Biochemist: The target is the killer suppression protein HigA from an unclassified Mesorhizobium, and HigA proteins are best known as the antitoxin halves of toxin-antitoxin pairs. The site is mostly helical and chemically mixed: oily Met33 and Leu36 lie among charged Glu15, Glu21, Lys30 and Arg40. How does one binder satisfy both kinds of surface?

Structural biologist: That is the problem to solve here. Bear in mind that nobody has measured binding: every structure and every effect we discuss is computed by a structure prediction model.

Biochemist: The starting binder is a nanobody, numbered sequentially along the chain rather than by an antibody scheme. Here are both sequences.

Target: MELAFNRIALRRLCESSIAMEDEFGLDVAKALMALLAELRAADCIDDLPDVDMTPTKGLGQSTSIQVTAGVFLKIQVNHTTPPMDASQAILWGKVSRIKIMDISDER
Starting nanobody: EVQLVESGGGLVQAGGSLRLFCAASGFTVSNYWIAWLRQAPGKRREWVALITTGGSTYYADSVKDRFTISRDNAKNTVSLQMNSLKPEDTAIYFCARVESPFRRLWGQGTQVTVSS

Modelled complex:
């Protein structure tokens, strides 16, 4: 998928293994490195084998993906015209562009 | 010129040991995450071991307690000690400078073949 970032500081963090390790520690940094690489390689979010497929029925165009216990990657649909069904629910299987909004650390 | 060169691969019987070396030129290994990955025929490249700038280490579950990653700052090398080798460990082994989820500098790889 095409990945965008909500702000420059978030992009710099997610583009540096060292910065992620310094911010979150090694275990979280490794999981976040793996998740971001998988998101970039996948055609859509439904292709990710280890993402929780059931709870991602988020309202509107946003959802959270668990990185590790207490750490979440917040994402948003990043299409000019978001793919939707007749009920205006997001067709996540057709989403090919996302924006990384934040990393929440609730540990 | 920035380079990584792997060496120490070869043929070994199951239960045996090998030591792989990753020689870096053009940069200092202690300033980066350095990883070993492997690729078996027809399979995806998988993580094996990682050493961070601070010297912390991580291992894939399949090699934990059998493989040891270490760094020699004086020689500017990273090594992988592989013990209790299994036929399933047969692969091309690569070292990599891991900069981000999206950017890695790779070596050419060294073949490890474990016969039964």

Biochemist: Take Y58W in CDR2 with V98K and E99D in CDR3. How does that candidate do?

Structural biologist: It ranks far lower than the start, which remains the current lead. In the lead, Tyr58 packs against the target's Lys30, while Val98 and Glu99 hold the target's Ser17 through backbone hydrogen bonds. With all three changes, the model finds no placement it trusts. The contacts don't show which change is responsible.

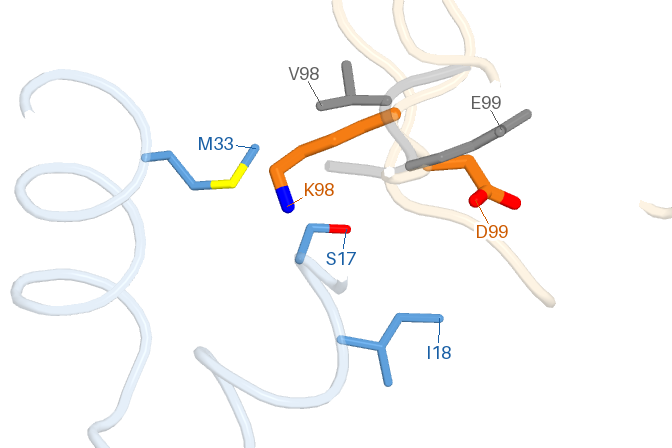
V98K and E99D near the target's Ser17, Ile18 and Met33, with old side chains gray, new ones orange and target residues blue. Throughout, dashed lines are the polar contacts of just the one model drawn; a bond that most other predictions lack is treated as absent in the text.

Biochemist: Next, S100R alone, in CDR3?

Structural biologist: It is predicted to impair binding severely, so the lead stands. Ser100 sits against the target's Glu15, and the arginine version has no dependable pose. Opposite charges might have paired here, so I infer that size matters more: arginine is much bulkier than serine.

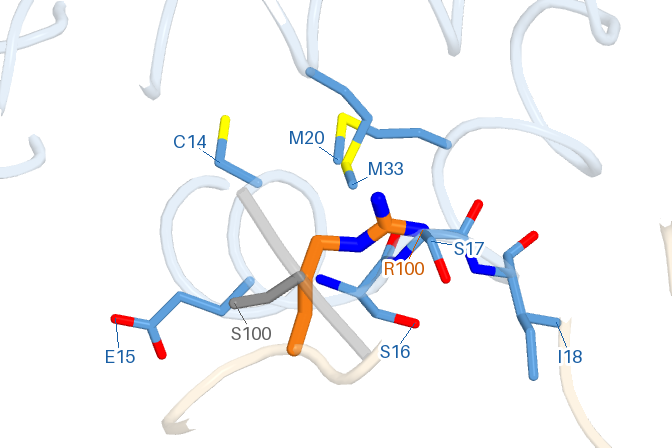
S100R beside target residues including Glu15, Ser17 and Met33.

Biochemist: And S100D, at the same position?

Structural biologist: Far inferior by the score, and not carried forward. The serine's contact with the target's Glu15 gives way to an unreliable placement. Aspartate is also larger than serine, and its negative charge should be unwelcome near a glutamate, though that is inference.

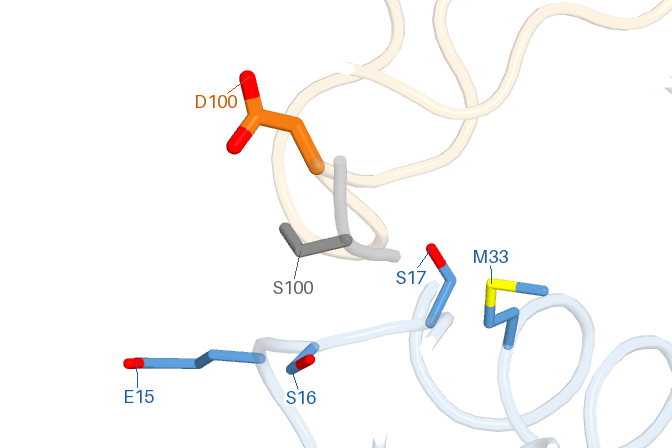
S100D beside the target's Glu15, Ser16, Ser17 and Met33.

Biochemist: What about T52E and Y58V in CDR2, together with F102H in CDR3?

Structural biologist: That candidate is predicted to diminish binding greatly; the lead is unchanged. Thr52 touches the target's Glu21 and Leu26, Tyr58 its Lys30, and Phe102 its Leu3, Glu15, Leu36 and Arg40. None of the replacements is placed with confidence. Glutamate facing Glu21 would probably repel, but the three effects can't be separated.

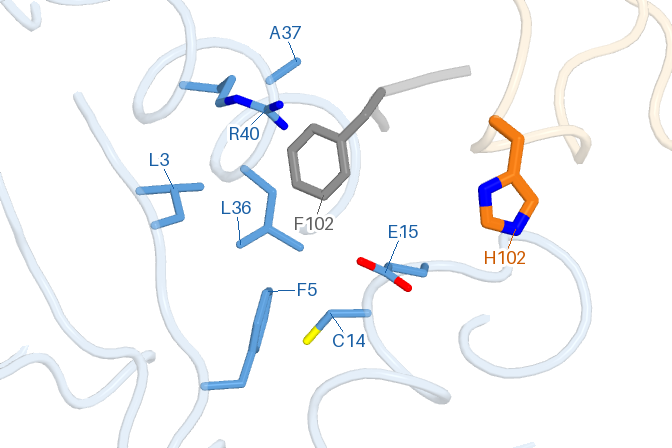
F102H among target residues including Leu3, Glu15, Leu36 and Arg40.

Biochemist: Now W33A in CDR1, T52N in CDR2 and P101W in CDR3.

Structural biologist: It ranks far below the lead, which we keep. Trp33 covers the target's Ser17, Glu21, Leu26, Ala29, Lys30 and Met33, and hydrogen-bonds to Glu21. Thr52 adds contacts to Glu21 and Leu26, and Pro101 packs on Met20, Met33, Leu36 and Ala37. The altered trio gives no trustworthy pose. Alanine surrenders most of tryptophan's surface, a likely contributor but not an isolated one.

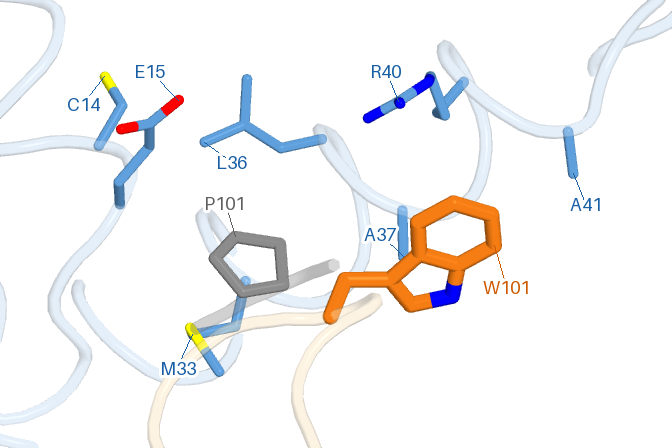
P101W near target residues including Glu15, Met33, Leu36 and Ala37.

Biochemist: Consider L50K and Y58W in CDR2 plus F102N in CDR3.

Structural biologist: Binding is predicted to suffer badly, and the lead holds. Leu50 and Tyr58 both pack on the target's Lys30, while Phe102 covers Leu3, Glu15, Leu36 and Arg40. The model can't settle the new version. A lysine at 50 would bring like charge towards Lys30, which may hurt, but blame can't be assigned within the set.

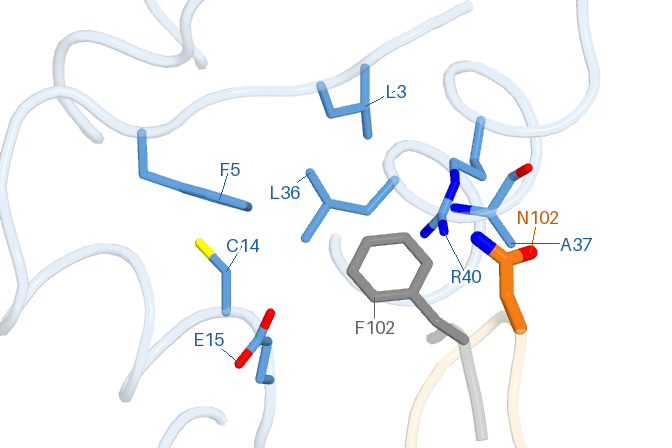
F102N among target residues including Leu3, Glu15, Leu36 and Arg40.

Biochemist: W33N, by itself?

Structural biologist: Much inferior by the score, so it is dropped. Trp33 has the broad contact I described, including the hydrogen bond to the target's Glu21, and Asn33 leaves no reliable pose. Asparagine is polar but small, so my inference is that the large aromatic surface is what is missed.

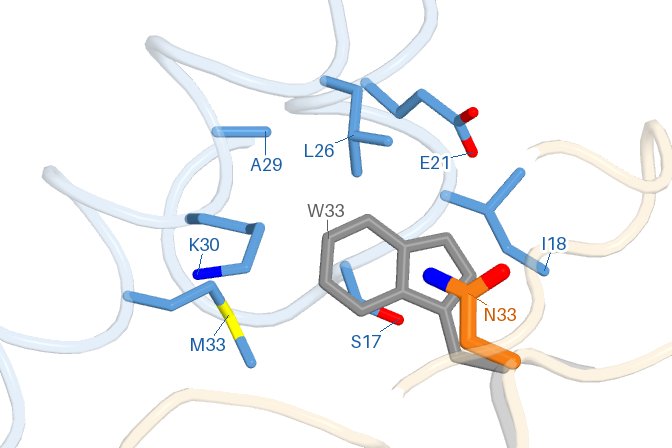
W33N among target residues including Ser17, Glu21, Lys30 and Met33.

Biochemist: Y58W, also by itself?

Structural biologist: This one ranks higher than the start and becomes the current lead. Trp58 still packs on the target's Lys30, as Tyr58 did, and the framework residue Trp47 now packs there too. Tryptophan's larger aromatic surface plausibly suits the lysine better.

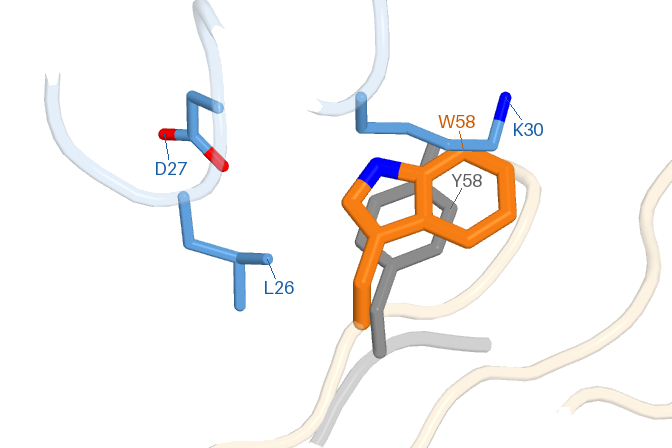
Y58W beside the target's Leu26, Asp27 and Lys30.

Biochemist: On that lead, try S100R, P101L and F102Q, all in CDR3.

Structural biologist: It is predicted to weaken binding drastically; the Trp58 design stays in front. Ser100 touches the target's Glu15, Pro101 packs on Met20, Met33, Leu36 and Ala37, and Phe102 covers Leu3, Phe5, Glu15, Leu36 and Arg40. No confident arrangement replaces them. Three neighbours change at once, so the cause stays open.

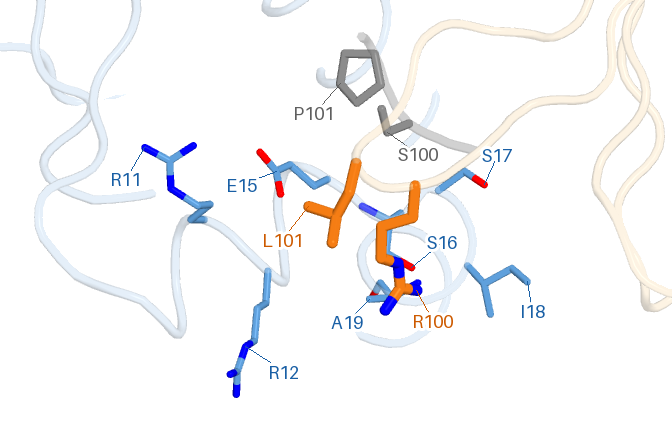
S100R and P101L near target residues including Arg11, Glu15 and Ser17.

Biochemist: L50I in CDR2?

Structural biologist: It is inferior by the score, plainly but not catastrophically, and isn't kept. In the current lead Leu50 only grazes the target's Leu26, whereas Ile50 packs on Lys30. That looks like a gain, so the contacts don't explain the lower rank.

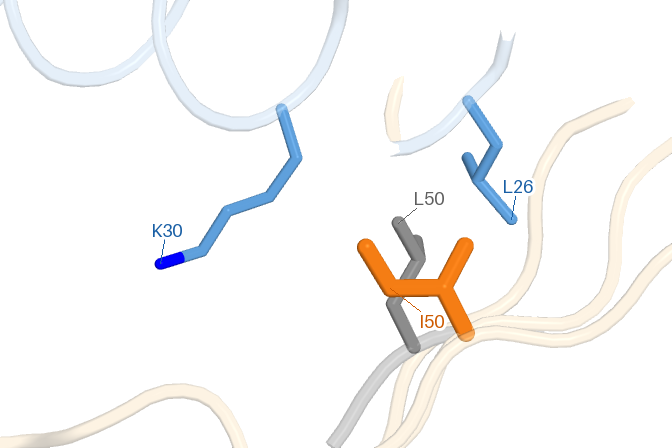
L50I beside the target's Leu26 and Lys30.

Biochemist: P101L alone?

Structural biologist: Binding is predicted to be strongly impaired, and the lead survives. Pro101 packs on the target's Met20, Met33, Leu36 and Ala37; Leu101 has no credible placement. Leucine is oily too, so greasiness alone isn't enough. Proline's rigidity may help hold the loop, though the contacts can't prove it.

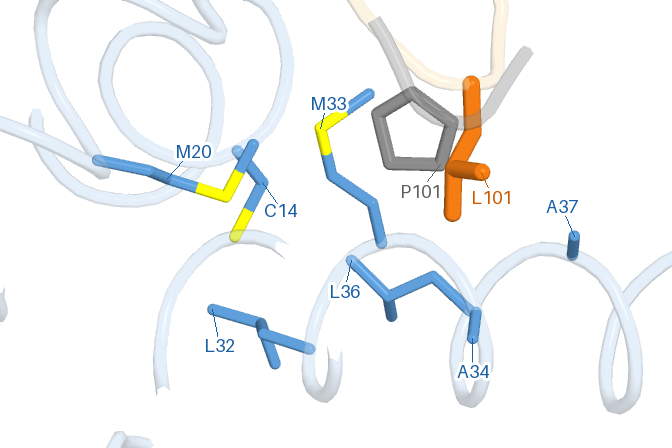
P101L near target residues including Met20, Met33, Leu36 and Ala37.

Biochemist: T53F in CDR2, with E99S and F102E in CDR3?

Structural biologist: Far down the ranking, and set aside. Thr53 touches the target's Ile18, Glu99 makes backbone hydrogen bonds to Ser17, and Phe102 covers Leu3, Phe5, Glu15, Leu36 and Arg40. The combination yields no firm pose. Glutamate at 102 would put a charge where an aromatic ring met oily residues, one possible reason among three changes.

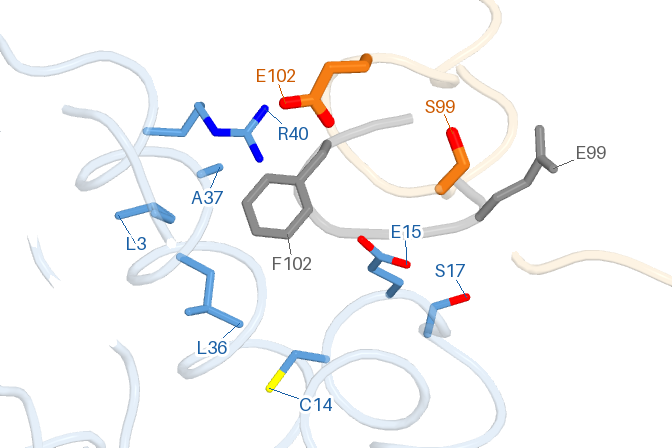
E99S and F102E among target residues including Leu3, Glu15, Ser17 and Arg40.

Biochemist: S100L in CDR3?

Structural biologist: It is predicted to cut binding sharply, leaving the lead in place. The small serine's contact with the target's Glu15 is replaced by an uncertain pose. Leucine is uncharged, so charge can't be the fault here; extra bulk is the reading that fits arginine, aspartate and leucine alike.

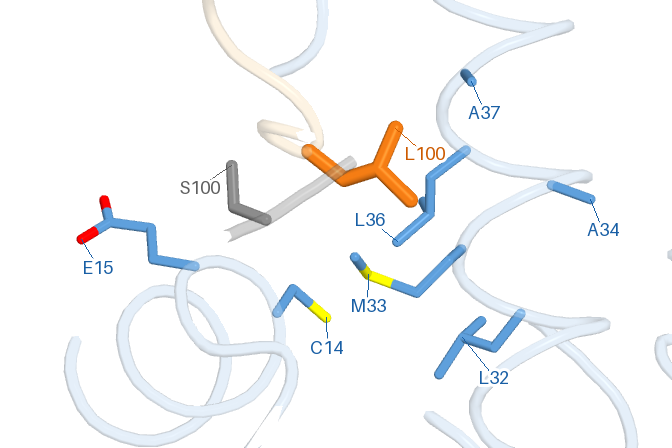
S100L near target residues including Glu15, Met33 and Leu36.

Biochemist: F102S, alone?

Structural biologist: Vastly inferior by the score, and rejected. Phe102 reaches the target's Leu3, Phe5, Glu15, Leu36 and Arg40, and Ser102 leaves the model without a dependable answer. Serine is too small to replace that aromatic surface, which is probably the cost.

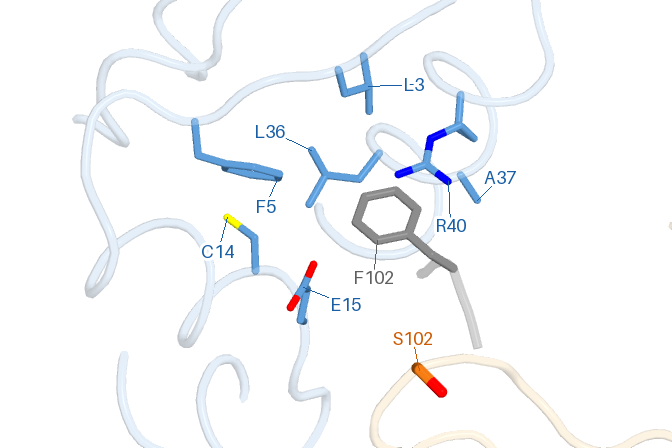
F102S among target residues including Leu3, Phe5, Glu15 and Arg40.

Biochemist: T53E in CDR2?

Structural biologist: It ranks far lower, so nothing changes in the lead. Thr53 packs on the target's Ile18, but Glu53 holds no lasting contact. The whole pose shifts, and Trp33 loses the target's Met33. A charged side chain is a poor match for isoleucine, which may be why.

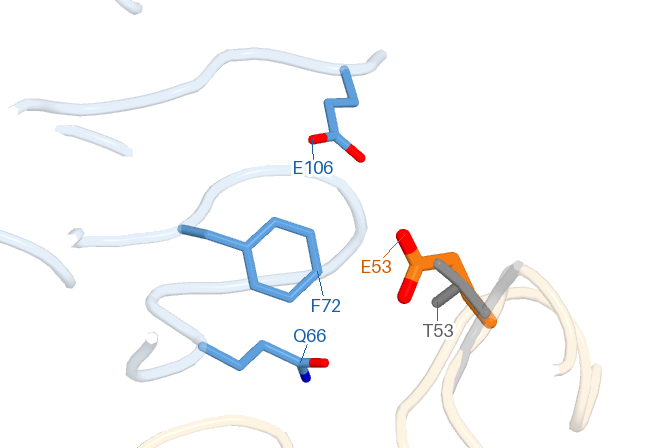
T53E with the target's Gln66, Phe72 and Glu106, the old binder laid onto the new pose.

Biochemist: L50V in CDR2, with E99D and R104S in CDR3?

Structural biologist: Together they are predicted to improve binding, and this candidate is the new lead. Leu50 and Arg104 had only marginal contact with the target, and Val50 and Ser104 have none that lasts. Asp99 keeps both backbone hydrogen bonds to the target's Ser17, and Trp33 now also packs on Lys30. Trimming side chains that contributed little may be cheap, but no single change earns the credit.

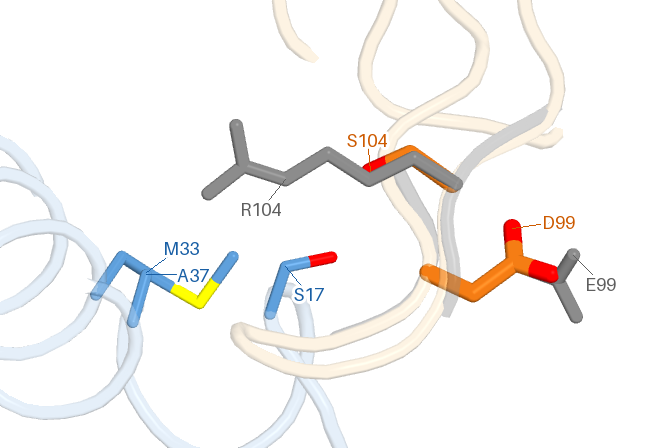
E99D and R104S near the target's Ser17, Met33 and Ala37.

Biochemist: S100L again, now on this new lead?

Structural biologist: It is once more predicted to impair binding heavily, and the lead remains. Ser100's contact with the target's Glu15 again gives way to an unsettled pose. The altered surroundings don't rescue leucine, which is consistent with limited space.

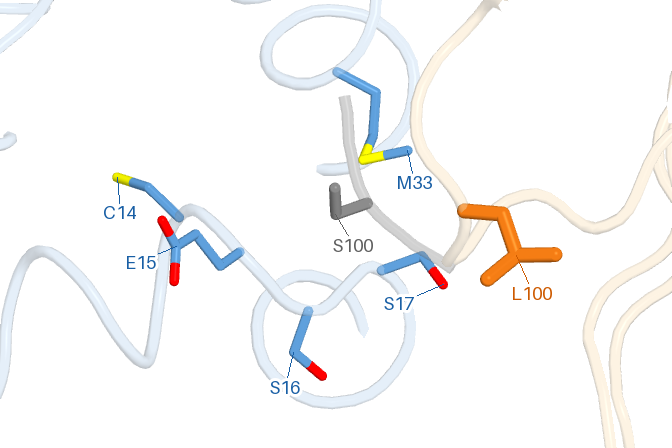
S100L beside target residues including Glu15, Ser17 and Met33.

Biochemist: S56R in CDR2, plus P101V and F102M in CDR3?

Structural biologist: Far worse in the ranking, and not adopted. Ser56 merely brushes the target's Glu21 and Leu26. Pro101 packs on Cys14, Met20, Met33, Leu36 and Ala37, and Phe102 on Leu3, Phe5, Glu15, Leu36 and Arg40. The new set has no convincing pose. Valine and methionine are both oily, so hydrophobicity alone seems insufficient, though the changes are not separated.

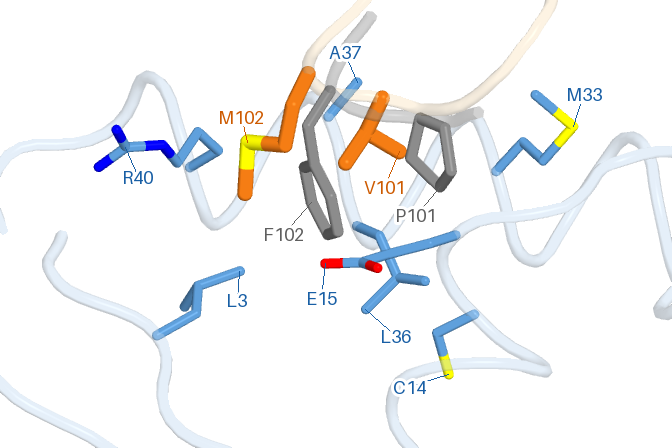
P101V and F102M among target residues including Leu3, Met33, Leu36 and Arg40.

Biochemist: V98K in CDR3, on its own this time?

Structural biologist: It is superior by the score and takes over as the lead. Lys98 keeps the backbone hydrogen bond to the target's Ser17 and adds packing on Met33. Trp47 also reaches Met33, and Pro101 touches Glu15. Lysine's long carbon chain can plausibly lie against methionine in a way shorter valine can't.

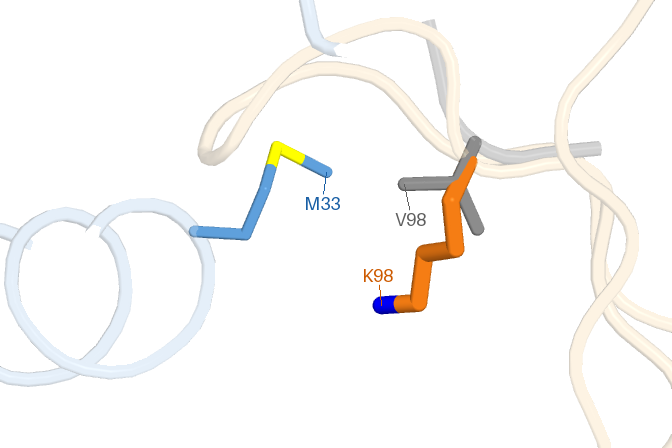
V98K beside the target's Met33.

Biochemist: So which design finishes on top, and what separates it from the start?

Structural biologist: This last lead is the overall best, predicted to be far superior to the start. It carries L50V, Y58W, V98K, E99D and R104S.

Final nanobody: EVQLVESGGGLVQAGGSLRLFCAASGFTVSNYWIAWLRQAPGKRREWVAVITTGGSTWYADSVKDRFTISRDNAKNTVSLQMNSLKPEDTAIYFCARKDSPFRSLWGQGTQVTVSS

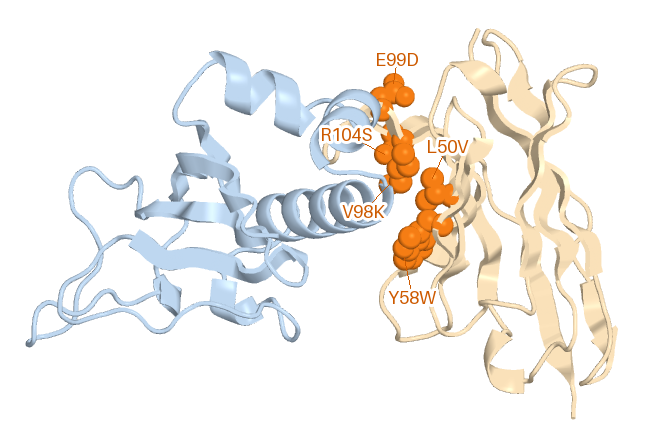
The whole final complex, target pale blue and binder pale orange, with side chains that differ from the start as orange spheres.

Biochemist: What does this target want from a binder?

Structural biologist: The predictions favor large aromatics at three binder positions. Trp33 spans the target's Ser17 to Met33 and hydrogen-bonds to Glu21; Trp58 packs on Leu26, Asp27 and Lys30; Phe102 covers Leu3, Phe5, Glu15, Leu36 and Arg40. Every replacement tried at 33 or 102 fails, though only W33N and F102S were tested alone.

Biochemist: And the smaller residues?

Structural biologist: Keep Ser100 small, since arginine, aspartate and leucine all fail there. Keep Pro101: leucine fails alone, while tryptophan and valine fail only in company. Thr53 suits Ile18, and glutamate there is costly. Thr52 meets Glu21 and Leu26, but its replacements were never isolated. At 98, lysine helps by reaching Met33, while the backbones of 98 and 99 hold Ser17. Position 50 is subtle: isoleucine hurts, and valine appears only within a winning set.

Biochemist: Yet Y58W, V98K and E99D failed together at first.

Structural biologist: Yes, and all three are in the final design, alongside L50V and R104S. The contacts don't explain that reversal. The lesson is to treat a failed combination as a verdict on that combination in that background, not on each change within it.